The site addressed on this HAD family hydrolase from Photobacterium damselae posed a mixed chemical problem. Its helices and adjoining loops placed aromatic and aliphatic side chains among acidic and basic ones, so an antibody Fv had to cover nonpolar surface while accommodating charges of both signs. All structures and binding outcomes described here were computed, and none was measured.

Target sequence: MKLFILDIDGLLIDEDQFDRECYIKAINQELNIQVTADELCKLNVTDASALDHFIECYQIKESRSVLHRQVEKTYYQLLRQALIERNYSDQDKAKVHNLFSELKARKDLHLAVVSSHWGSIAKLKLWAMGIELNRLTFASASDALHFVDVVALASFRAKQDAGELFAERLLISDAEAACKIAKELKDTWLSYEQAAALDINIAYVREYEMA

Starting Fv: VH: QVQLQESGPGLVAPSQSLSITCTVSGFSLDSYFMNWVRQPPGKGLEWLGMIENDFYETYNSALKSRLSISKDNSKSQVFLKMNSLHTDDTARYYCARDVGFYLAYWGQGTTVTVSS VL: DIVLTQSPASLSASVGETVTITCRASGNVYNYLAWYQQKQGKSPQLLVYYANKLEDGVPSRFSGSGSGTQYSLKINSLQPDDFGSYYCQHLLDPATFGGGTKLEIK

This is the structural model for those sequences.
Amino acid sequence: MKLFILDIDGLLIDEDQFDRECYIKAINQELNIQVTADELCKLNVTDASALDHFIECYQIKESRSVLHRQVEKTYYQLLRQALIERNYSDQDKAKVHNLFSELKARKDLHLAVVSSHWGSIAKLKLWAMGIELNRLTFASASDALHFVDVVALASFRAKQDAGELFAERLLISDAEAACKIAKELKDTWLSYEQAAALDINIAYVREYEMA
Amino acid sequence: QVQLQESGPGLVAPSQSLSITCTVSGFSLDSYFMNWVRQPPGKGLEWLGMIENDFYETYNSALKSRLSISKDNSKSQVFLKMNSLHTDDTARYYCARDVGFYLAYWGQGTTVTVSS
Amino acid sequence: DIVLTQSPASLSASVGETVTITCRASGNVYNYLAWYQQKQGKSPQLLVYYANKLEDGVPSRFSGSGSGTQYSLKINSLQPDDFGSYYCQHLLDPATFGGGTKLEIK
């Protein structure tokens, strides 16, 4: 049996634009600062580690745990409204649903889902697409500070959920650092495009075309 | 099999507080949003509120100051609390599971009468 | 808050007739509108979600339509089991129900 670790960040079309705006707005509101998109884009981090970075850089004196909860809550509220207003088409929702249905039906693999976002944020995105997580192995920035540790935890949880070792572990991600992370963990890395070539119809909802 | 079962006090005096428990089975509360809805005798449905996670609850705007919703994932229970009861709060109270912006699964409801 | 105005409040019809119930929203609900049936003494049951999608097990004589602020539920060829109350609902924050439509046998 193979382990498929699906990184869902950027799975939804247009997601990157309004998602980043919601997160920046939540940080700026709760920390009372002015972080720019450029400052965030330079970081290759999780939600939790990005917030820790800005807390340190701006010498914010409030409790870390209070600030994390406040930013996560505000981010969740803003993103929830943005997802509703974006109003993904039936076709876009069906693509995501069919991907998960196909992966869940495969007897030769176990599916785990990972995200560099807080668990509440990642689940909200999947909920908006009608994807149920009730029986999925899952790990997120709520579980670990660095994305490499999120991926490692997903593998650990997948072993517990499946009750067996995996012959191969595949990290499916378009994240910039994904290749390096997979090498460190001794996983095989695939981009979304490469995974699609393996008879897996990954619903590529990020608006992105190669020039 | 998805099941939702409400349990409440039946009869409560005005000015007191109402507590209703929804016990669920067949799914994890971590994976779904839970709603409370009430129906006064002979009247329509009134949405009371929703809990999505530990920090996001939304409430009916007219009742917001008197309502709280919480959950205990380990007990598979969702709780509705309403303070400062009026006789107008007499209703059948339902819990319901939200799946993709709609309430597909409903409990049977529990009747609460507010009377002196 | 987005208010739903449902009409008519009551409706009498015969078996075999076709009826339409309307739901008007005070603001855009982005097709996140559902229809429920409630028979006397029973819990509500979902009929239609996302404006026009039938819930599993719902007869095809039910159909939903609309967009933006105007939505409708149509029941073709009424059956005896279709009499009861009907509610529209949106799930934007905060959610609200329409006032209901009681469908009675003529």
């Amino acid at each position: 049996m193979k382990l498929f670790i699906l990184d869902i960040d950027g799975l939804l079309i247009d997601e990157d634009q309004f998602d980043r705006e919601c997160y920046i707005k939540a940080i700026n509101q709760e920390l009372n600062i002015q972080v720019t998109a450029d400052e965030l884009c330079k970081l290759n981090v999780t939600d939790a580690s990005a917030l820790d970075h800005f807390i340190e850089c701006y010498q914010i004196k409030e409790s870390r745990s209070v600030l994390h909860r406040q930013v996560e809550k505000t981010y969740y509220q803003l993103l929830r409204q943005a997802l509703i207003e974006r109003n993904y088409s039936d076709q876009d929702k069906a693509k995501v649903h069919n991907l998960f249905s196909e992966l869940k039906a495969r007897k030769d693999l176990h599916l785990a889902v990972v995200s560099s976002h807080w668990g509440s944020i990642a689940k909200l995105k999947l909920w908006a697409m009608g994807i149920e997580l009730n029986r999925l192995t899952f790990a997120s920035a709520s579980d670990a500070l660095h994305f490499v540790d999120v991926v490692a935890l997903a593998s650990f949880r997948a072993k517990q959920d499946a009750g067996e070792l995996f012959a191969e572990r595949l990290l499916i991600s378009d994240a910039e650092a994904a290749c390096k992370i997979a090498k460190e963990l001794k996983d095989t890395w695939l981009s979304y495009e490469q995974a699609a070539a393996l008879d897996i119809n990954i619903a590529y909802v990020r608006e992105y075309e190669m020039a | 099999q998805v099941q939702l079962q409400e349990s409440g006090p039946g009869l409560v005096a005005p000015s007191q507080s109402l507590s209703i428990t929804c016990t669920v089975s067949g799914f994890s509360l971590d994976s779904y949003f839970m709603n409370w809805v009430r129906q006064p005798p002979g009247k329509g449905l009134e949405w009371l509120g929703m809990i999505e996670n530990d920090f996001y609850e939304t409430y009916n705007s007219a009742l917001k100051s008197r309502l709280s919703i919480s959950k205990d994932n380990s007990k598979s229970q969702v709780f509705l609390k309403m303070n400062s009861l009026h006789t107008d709060d007499t209703a059948r109270y339902y819990c319901a599971r939200d799946v993709g912006f709609y309430l597909a699964y409903w409990g049977q409801g529990t009747t609460v009468t507010v009377s002196s | 808050d987005i208010v739903l105005t449902q009409s008519p409040a009551s409706l009498s019809a015969s078996v075999g007739e076709t009826v339409t119930i309307t739901c008007r929203a005070s603001g855009n609900v982005y097709n996140y509108l559902a229809w429920y049936q409630q028979k006397q003494g029973k819990s509500p049951q979902l009929l239609v979600y996302y404006a026009n999608k039938l819930e599993d097990g719902v007869p095809s004589r039910f159909s939903g339509s609309g967009s933006g602020t105007q939505y409708s539920l149509k029941i073709n060829s009424l059956q005896p089991d279709d009499f009861g109350s009907y509610y529209c609902q949106h799930l934007l924050d905060p959610a609200t129900f329409g006032g209901g439509t009681k469908l009675e046998i003529k």

Numbering is sequential along each chain. Binder residues are marked VH or VL, and unmarked residues belong to the target. Each step was compared with the parent, the best design up to that point.

## Step 1: VH S31D + VL K53T

This pair of edits was predicted to strengthen binding. In CDR-H1, VH Ser31 had rested on Asn134 and hydrogen-bonded to its backbone; VH Asp31 lay against both Leu133 and Asn134 and bonded to the Arg135 backbone. In CDR-L2, VL Thr53 gave up the salt bridge from VL Lys53 to Asp90 and found no stable partner. An acid may have suited the nearby Lys123 and Arg135, but neither edit was tested alone. Both were carried forward.

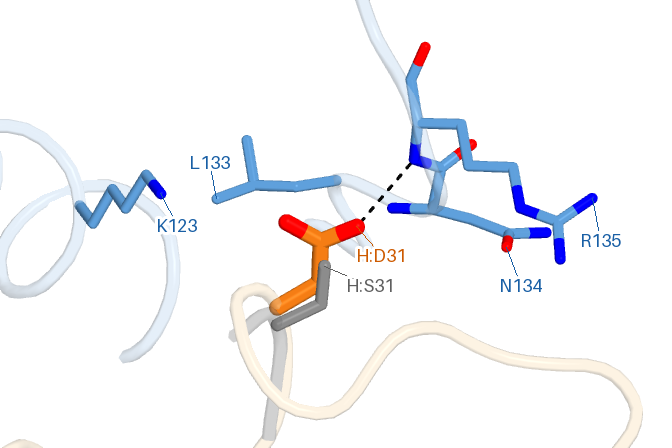
VH S31D, with the old side chain in gray, the new one in orange, and target residues Lys123, Leu133, Asn134 and Arg135 in blue. Dashes in these pictures mark polar contacts in a single prediction; the discussion ignores those that don't recur across predictions.

## Step 2: VH D31V + VH F101I

The double variant lost much of its predicted affinity. It could not be placed reliably on the target. Valine removed the carboxylate beside the Leu133–Arg135 loop, while isoleucine replaced the CDR-H3 ring that had spanned Ile84 and Trp127. Either change could have been responsible, and the parent was retained.

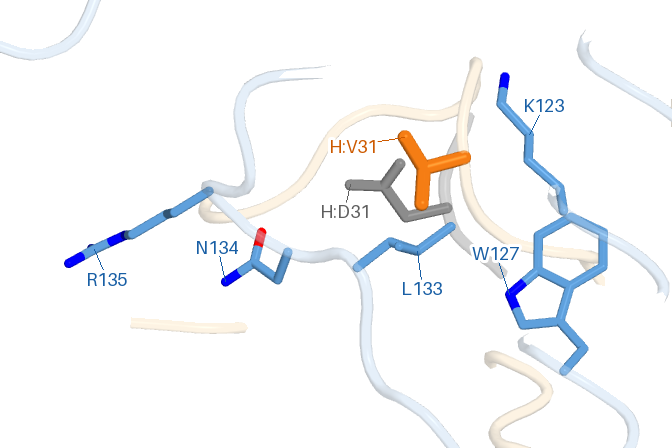
VH D31V beside Lys123, Trp127, Leu133, Asn134 and Arg135.

## Step 3: VH F101I + VL Y32R

Following these edits, the target was expected to be bound far worse than by the parent. VH Ile101 still reached Trp127 but no longer Ile84. In CDR-L1, VL Arg32 kept the tyrosine's contact with Ile84 and hydrogen-bonded to Asn87, yet brought positive charge close to Lys93. Reduced nonpolar coverage and charge repulsion were both plausible causes. Neither edit was kept.

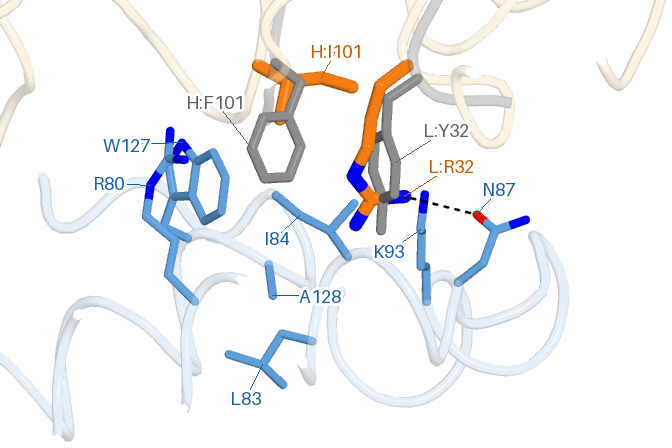
VL Y32R and VH F101I, with Ile84, Asn87, Lys93 and Trp127 among the surrounding residues.

## Step 4: VH F33H

Modelled engagement of the target waned sharply with VH F33H. VH Phe33 in CDR-H1 had packed against Trp127, whereas the histidine variant yielded no dependable complex. In this parent, a smaller and more polar ring apparently could not replace that nonpolar contact. The edit was set aside.

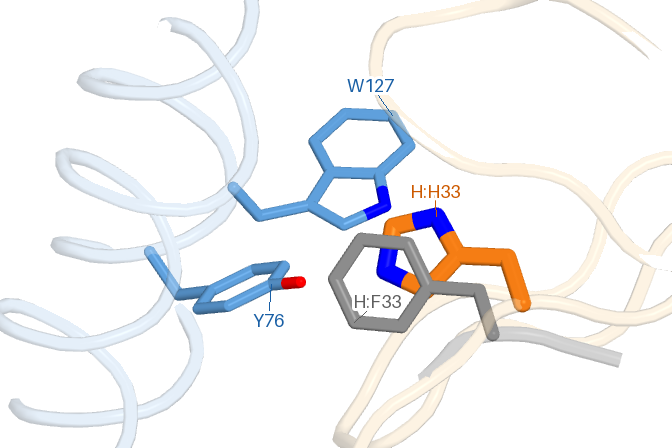
VH F33H near Tyr76 and Trp127.

## Step 5: VL Y30K

The computed effect of VL Y30K was to strengthen binding. VL Tyr30 in CDR-L1 had lain across Ile84, Glu85 and Asn87; the lysine made only a main-chain hydrogen bond to Asn87. Elsewhere, VH Phe33 gained contact with Leu124, and VH Asn53 packed and hydrogen-bonded against Tyr76, although VH Tyr56 left Gln77. Removing the ring may have let the heavy chain settle more favorably. This variant became the parent.

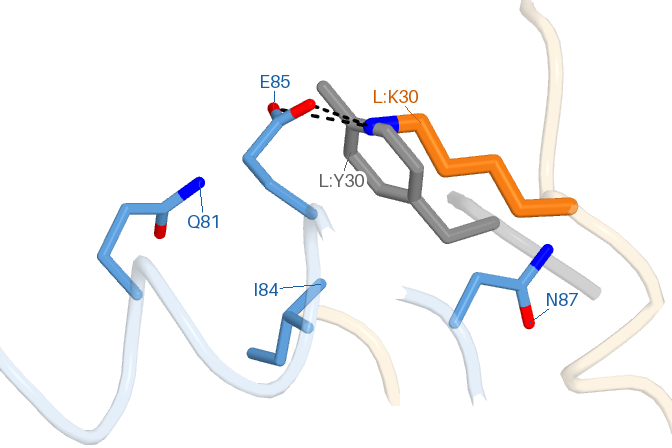
VL Y30K alongside Gln81, Ile84, Glu85 and Asn87.

## Step 6: VH D31P + VH F33L

This variant suffered a large loss of predicted affinity. No trustworthy binding mode emerged. In the current parent, VH Asp31 formed a salt bridge with Lys123, and VH Phe33 covered Leu124 and Trp127. Proline removed the charge and probably constrained CDR-H1, while leucine removed the flat ring. Their effects could not be separated, and both were discarded.

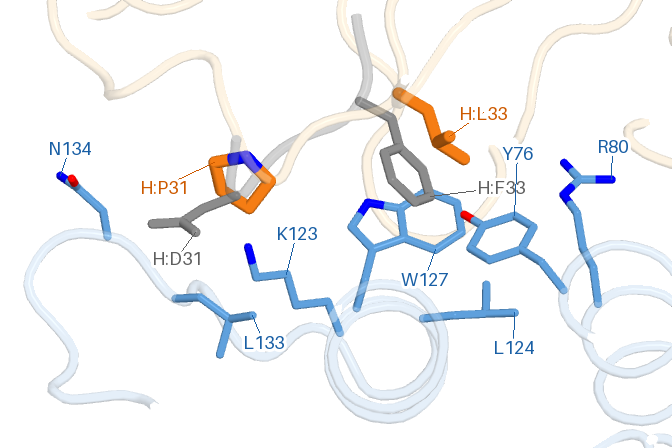
VH D31P and VH F33L, with neighbors including Lys123, Leu124, Trp127 and Leu133.

## Step 7: VH Y32Q + VH D54E

After these edits, the target was predicted to be bound about as well as by the parent. VH Tyr32 had packed and hydrogen-bonded against Glu132; glutamine bonded to Asn134 instead. In CDR-H2, the longer VH Glu54 preserved the salt bridge to Arg69 and added packing there. VH Gly100 lost its main-chain bond to Trp127. Gains and losses may have cancelled, and the parent stayed unchanged.

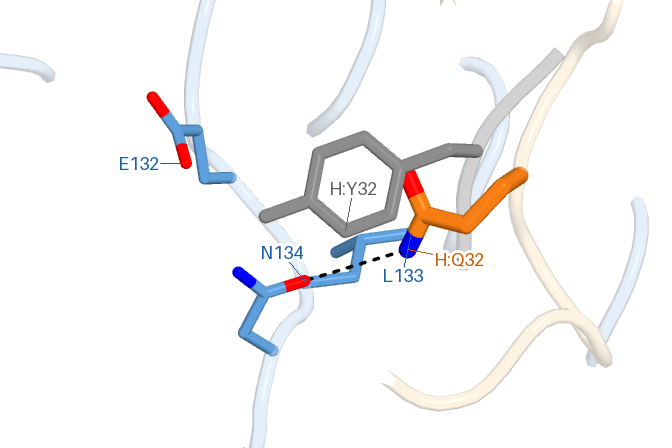
VH Y32Q next to Glu132, Leu133 and Asn134.

## Step 8: VH D31Y + VH F101W

Computed engagement by this variant waned. VH Tyr31 touched Lys123, Leu133 and Asn134 but could not form the aspartate's salt bridge. VH Trp101 retained Ile84 and Trp127 and extended to Arg80, while VH Phe55 lost its main-chain bond to Gln77. The wider contact of the larger rings apparently did not repay the lost polar interactions. Neither edit was adopted.

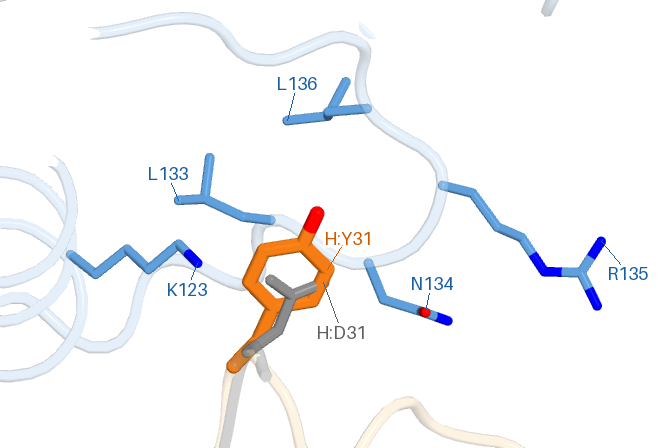
VH D31Y facing Lys123 and the stretch from Leu133 to Leu136.

## Step 9: VH F55D + VL Y50A

Together, these edits were predicted to weaken binding greatly. The variant had no credible docked arrangement. VH Phe55 in CDR-H2 had nestled among Arg69, Glu72, Lys73, Tyr76 and Ser120, and aspartate would put a short, charged group there, near the acidic Glu72. Alanine in CDR-L2 also removed the hydrogen bond from VL Tyr50 to Asn87 and its packing against Ser89. The parent was kept.

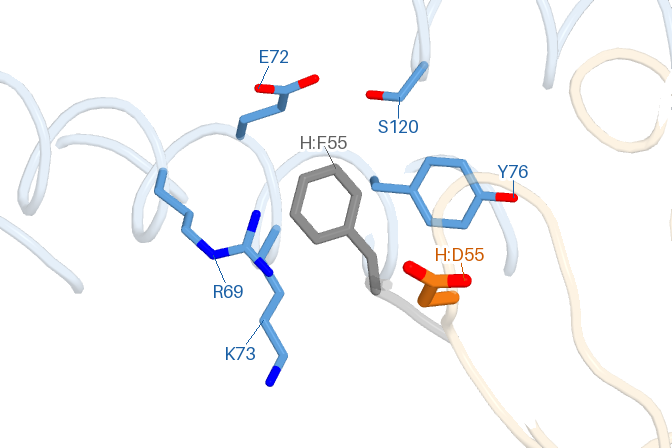
VH F55D, laid onto the earlier design's pose, among Arg69, Glu72, Lys73, Tyr76 and Ser120.

## Step 10: VH F33H + VH Y102R

This variant gained predicted affinity. VH His33 lost the Leu124 contact but both packed against and hydrogen-bonded to Trp127. In CDR-H3, VH Tyr102 had lacked a persistent partner, whereas VH Arg102 formed a salt bridge with Glu132, and the hydrogen bond from VH Tyr32 shifted from Glu132 to Asn134.

Because histidine alone had fared badly in step 4, the new charge pair was an attractive explanation. However, that earlier parent also lacked VL Y30K, and the arginine was never tested alone. Both edits were carried forward.

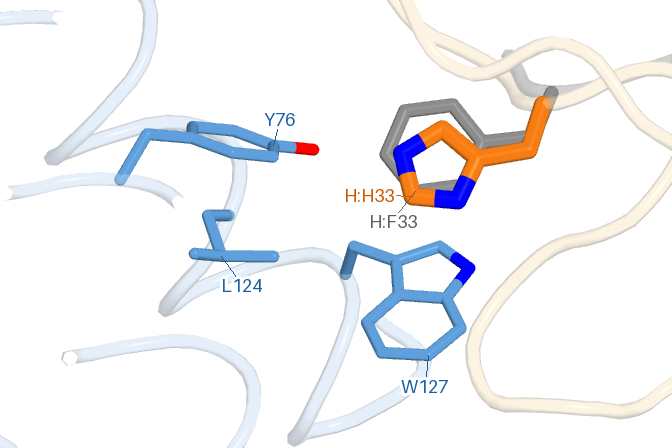
VH F33H with Tyr76, Leu124 and Trp127.

## Step 11: VH F55L + VH F101Y

With these edits, the target was expected to be bound much less well than by the parent. VH Leu55 retained Glu72, Lys73 and Tyr76 but missed Arg69 and Ser120. VH Tyr101 kept Trp127 and lost Ile84, and VH Asn53 disengaged from Tyr76. Thinner packing in both CDR-H2 and CDR-H3 probably contributed. The pair was dropped.

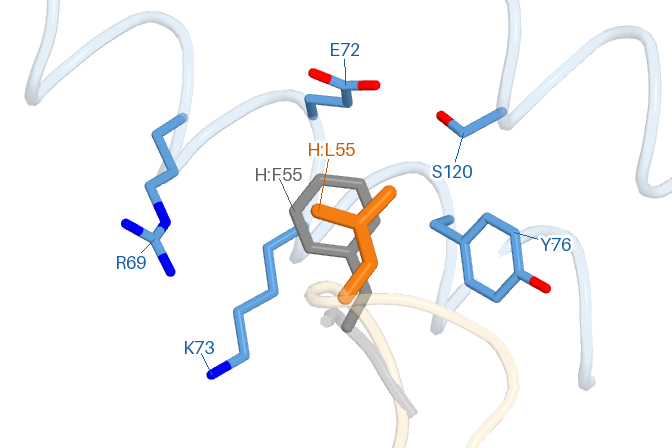
VH F55L surrounded by Arg69, Glu72, Lys73, Tyr76 and Ser120.

## Step 12: VH F55T

Predicted engagement fell steeply with VH F55T. Threonine only grazed Lys73, Tyr76 and Ser120. Its neighbors also let go, VH Asn53 of Tyr76 and VH Asp54 of Arg69. This single edit suggested that the large ring both filled the helical surface and positioned the rest of CDR-H2. The phenylalanine was retained.

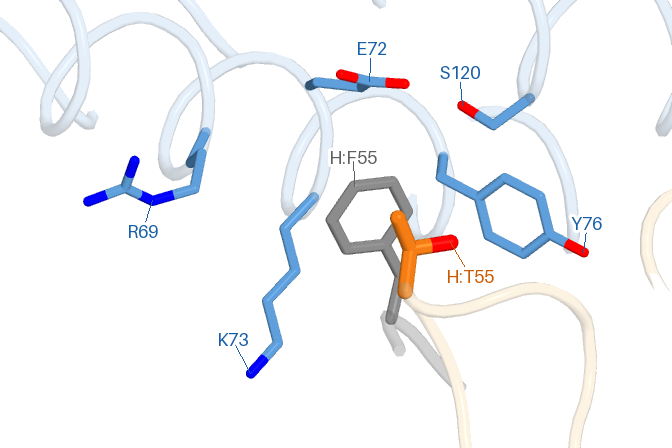
VH F55T opposite Arg69, Glu72, Lys73, Tyr76 and Ser120.

## Step 13: VH E52V + VH F101Y

The modelled effect of this pair was a large weakening of binding. VH Glu52 in CDR-H2 had formed a salt bridge with Arg80 and a hydrogen bond with Tyr76; valine merely packed against Tyr76. VH Tyr101 reached both Ile84 and Trp127 this time, but VH His33 exchanged its hydrogen bond to Trp127 for one to Tyr76. The lost charge pair was a likely cost, though the added hydroxyl could also have mattered. Neither edit was kept.

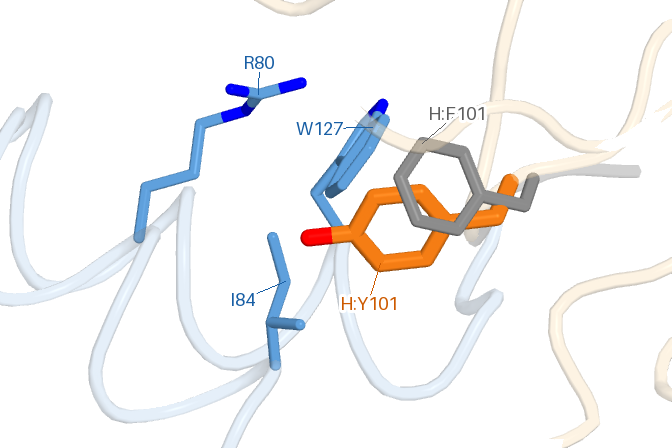
VH F101Y near Arg80, Ile84 and Trp127.

## Step 14: VH F55L

The VH F55L variant lost predicted affinity. Leucine covered Arg69, Glu72, Lys73 and Tyr76, but the Ser120 contact and main-chain bond to Gln77 disappeared, as did the salt bridge from VH Asp54 to Arg69. Leucine cost less than threonine, consistent with a preference for nonpolar bulk. The loss was also milder than in step 11, implicating VH F101Y in that result. The parent stood.

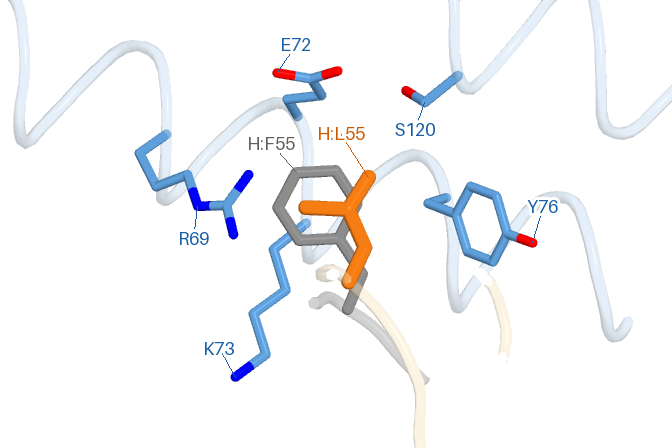
VH F55L against Arg69, Glu72, Lys73, Tyr76 and Ser120.

## Step 15: VL L92V

Following VL L92V, the target was predicted to be bound worse than by the parent. VL Leu92 in CDR-L3 had only brushed Ile84, while valine packed against it, so the local contact did not explain the decline. Farther away, VH Asp98 lost its hydrogen bond to Trp127, although VL Asp93 gained a salt bridge to Arg80. The edit was not adopted.

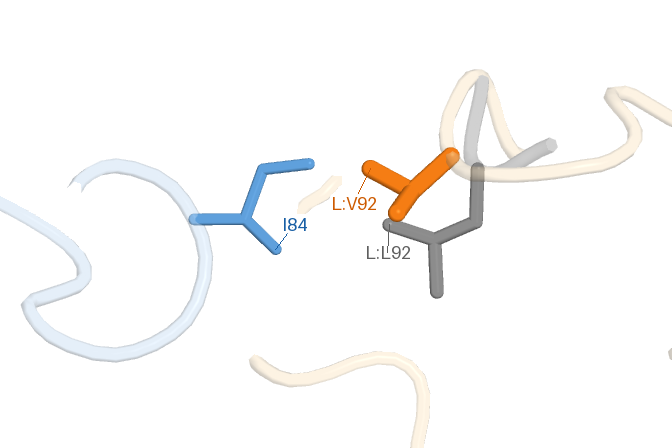
VL L92V beside Ile84.

## The final design and the target's preferences

The best design came from step 10 and carried VH S31D + VH F33H + VH Y102R + VL Y30K + VL K53T. Its interface was modelled with confidence, and it was predicted to bind far better than the starting Fv.

Final Fv: VH: QVQLQESGPGLVAPSQSLSITCTVSGFSLDDYHMNWVRQPPGKGLEWLGMIENDFYETYNSALKSRLSISKDNSKSQVFLKMNSLHTDDTARYYCARDVGFRLAYWGQGTTVTVSS VL: DIVLTQSPASLSASVGETVTITCRASGNVKNYLAWYQQKQGKSPQLLVYYANTLEDGVPSRFSGSGSGTQYSLKINSLQPDDFGSYYCQHLLDPATFGGGTKLEIK

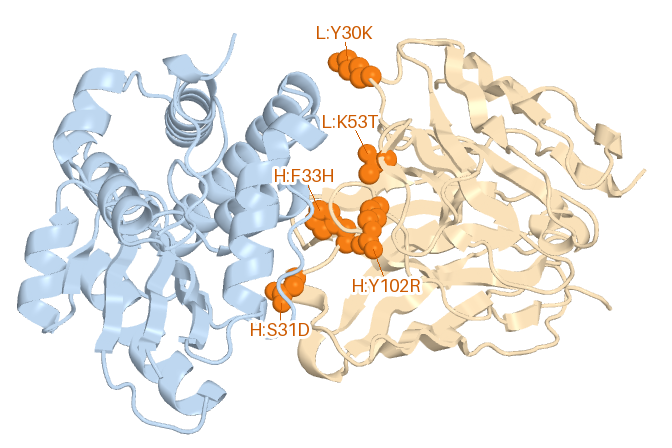
The whole final complex, with the target in pale blue, the binder in pale orange and side chains differing from the start as orange spheres.

The predictions favored aromatic packing bordered by matched charges. The clearest preference was for VH Phe55 against the Arg69–Tyr76 helix. VH Phe101 bridged Ile84 and Trp127, and every variant replacing it fared worse, although each included another edit. Trp127 also engaged VH His33, which was favorable only in the design containing VH Arg102 and VL Lys30.

Around these rings, the best model paired acids at VH positions 31, 52 and 54 with Lys123, Arg80 and Arg69, respectively, and VH Arg97 and VH Arg102 with Glu132. VL Tyr32 and VL Tyr50 supplied packing and hydrogen bonds at Asn87. Lysine was preferred to tyrosine at VL position 30, and leucine to valine at VL position 92.

The predictions argued against shrinking VH Phe55 and, less directly, against replacing VH Phe101, neutralizing VH Asp31 or VH Glu52, or placing positive charge near Lys93 from VL position 32.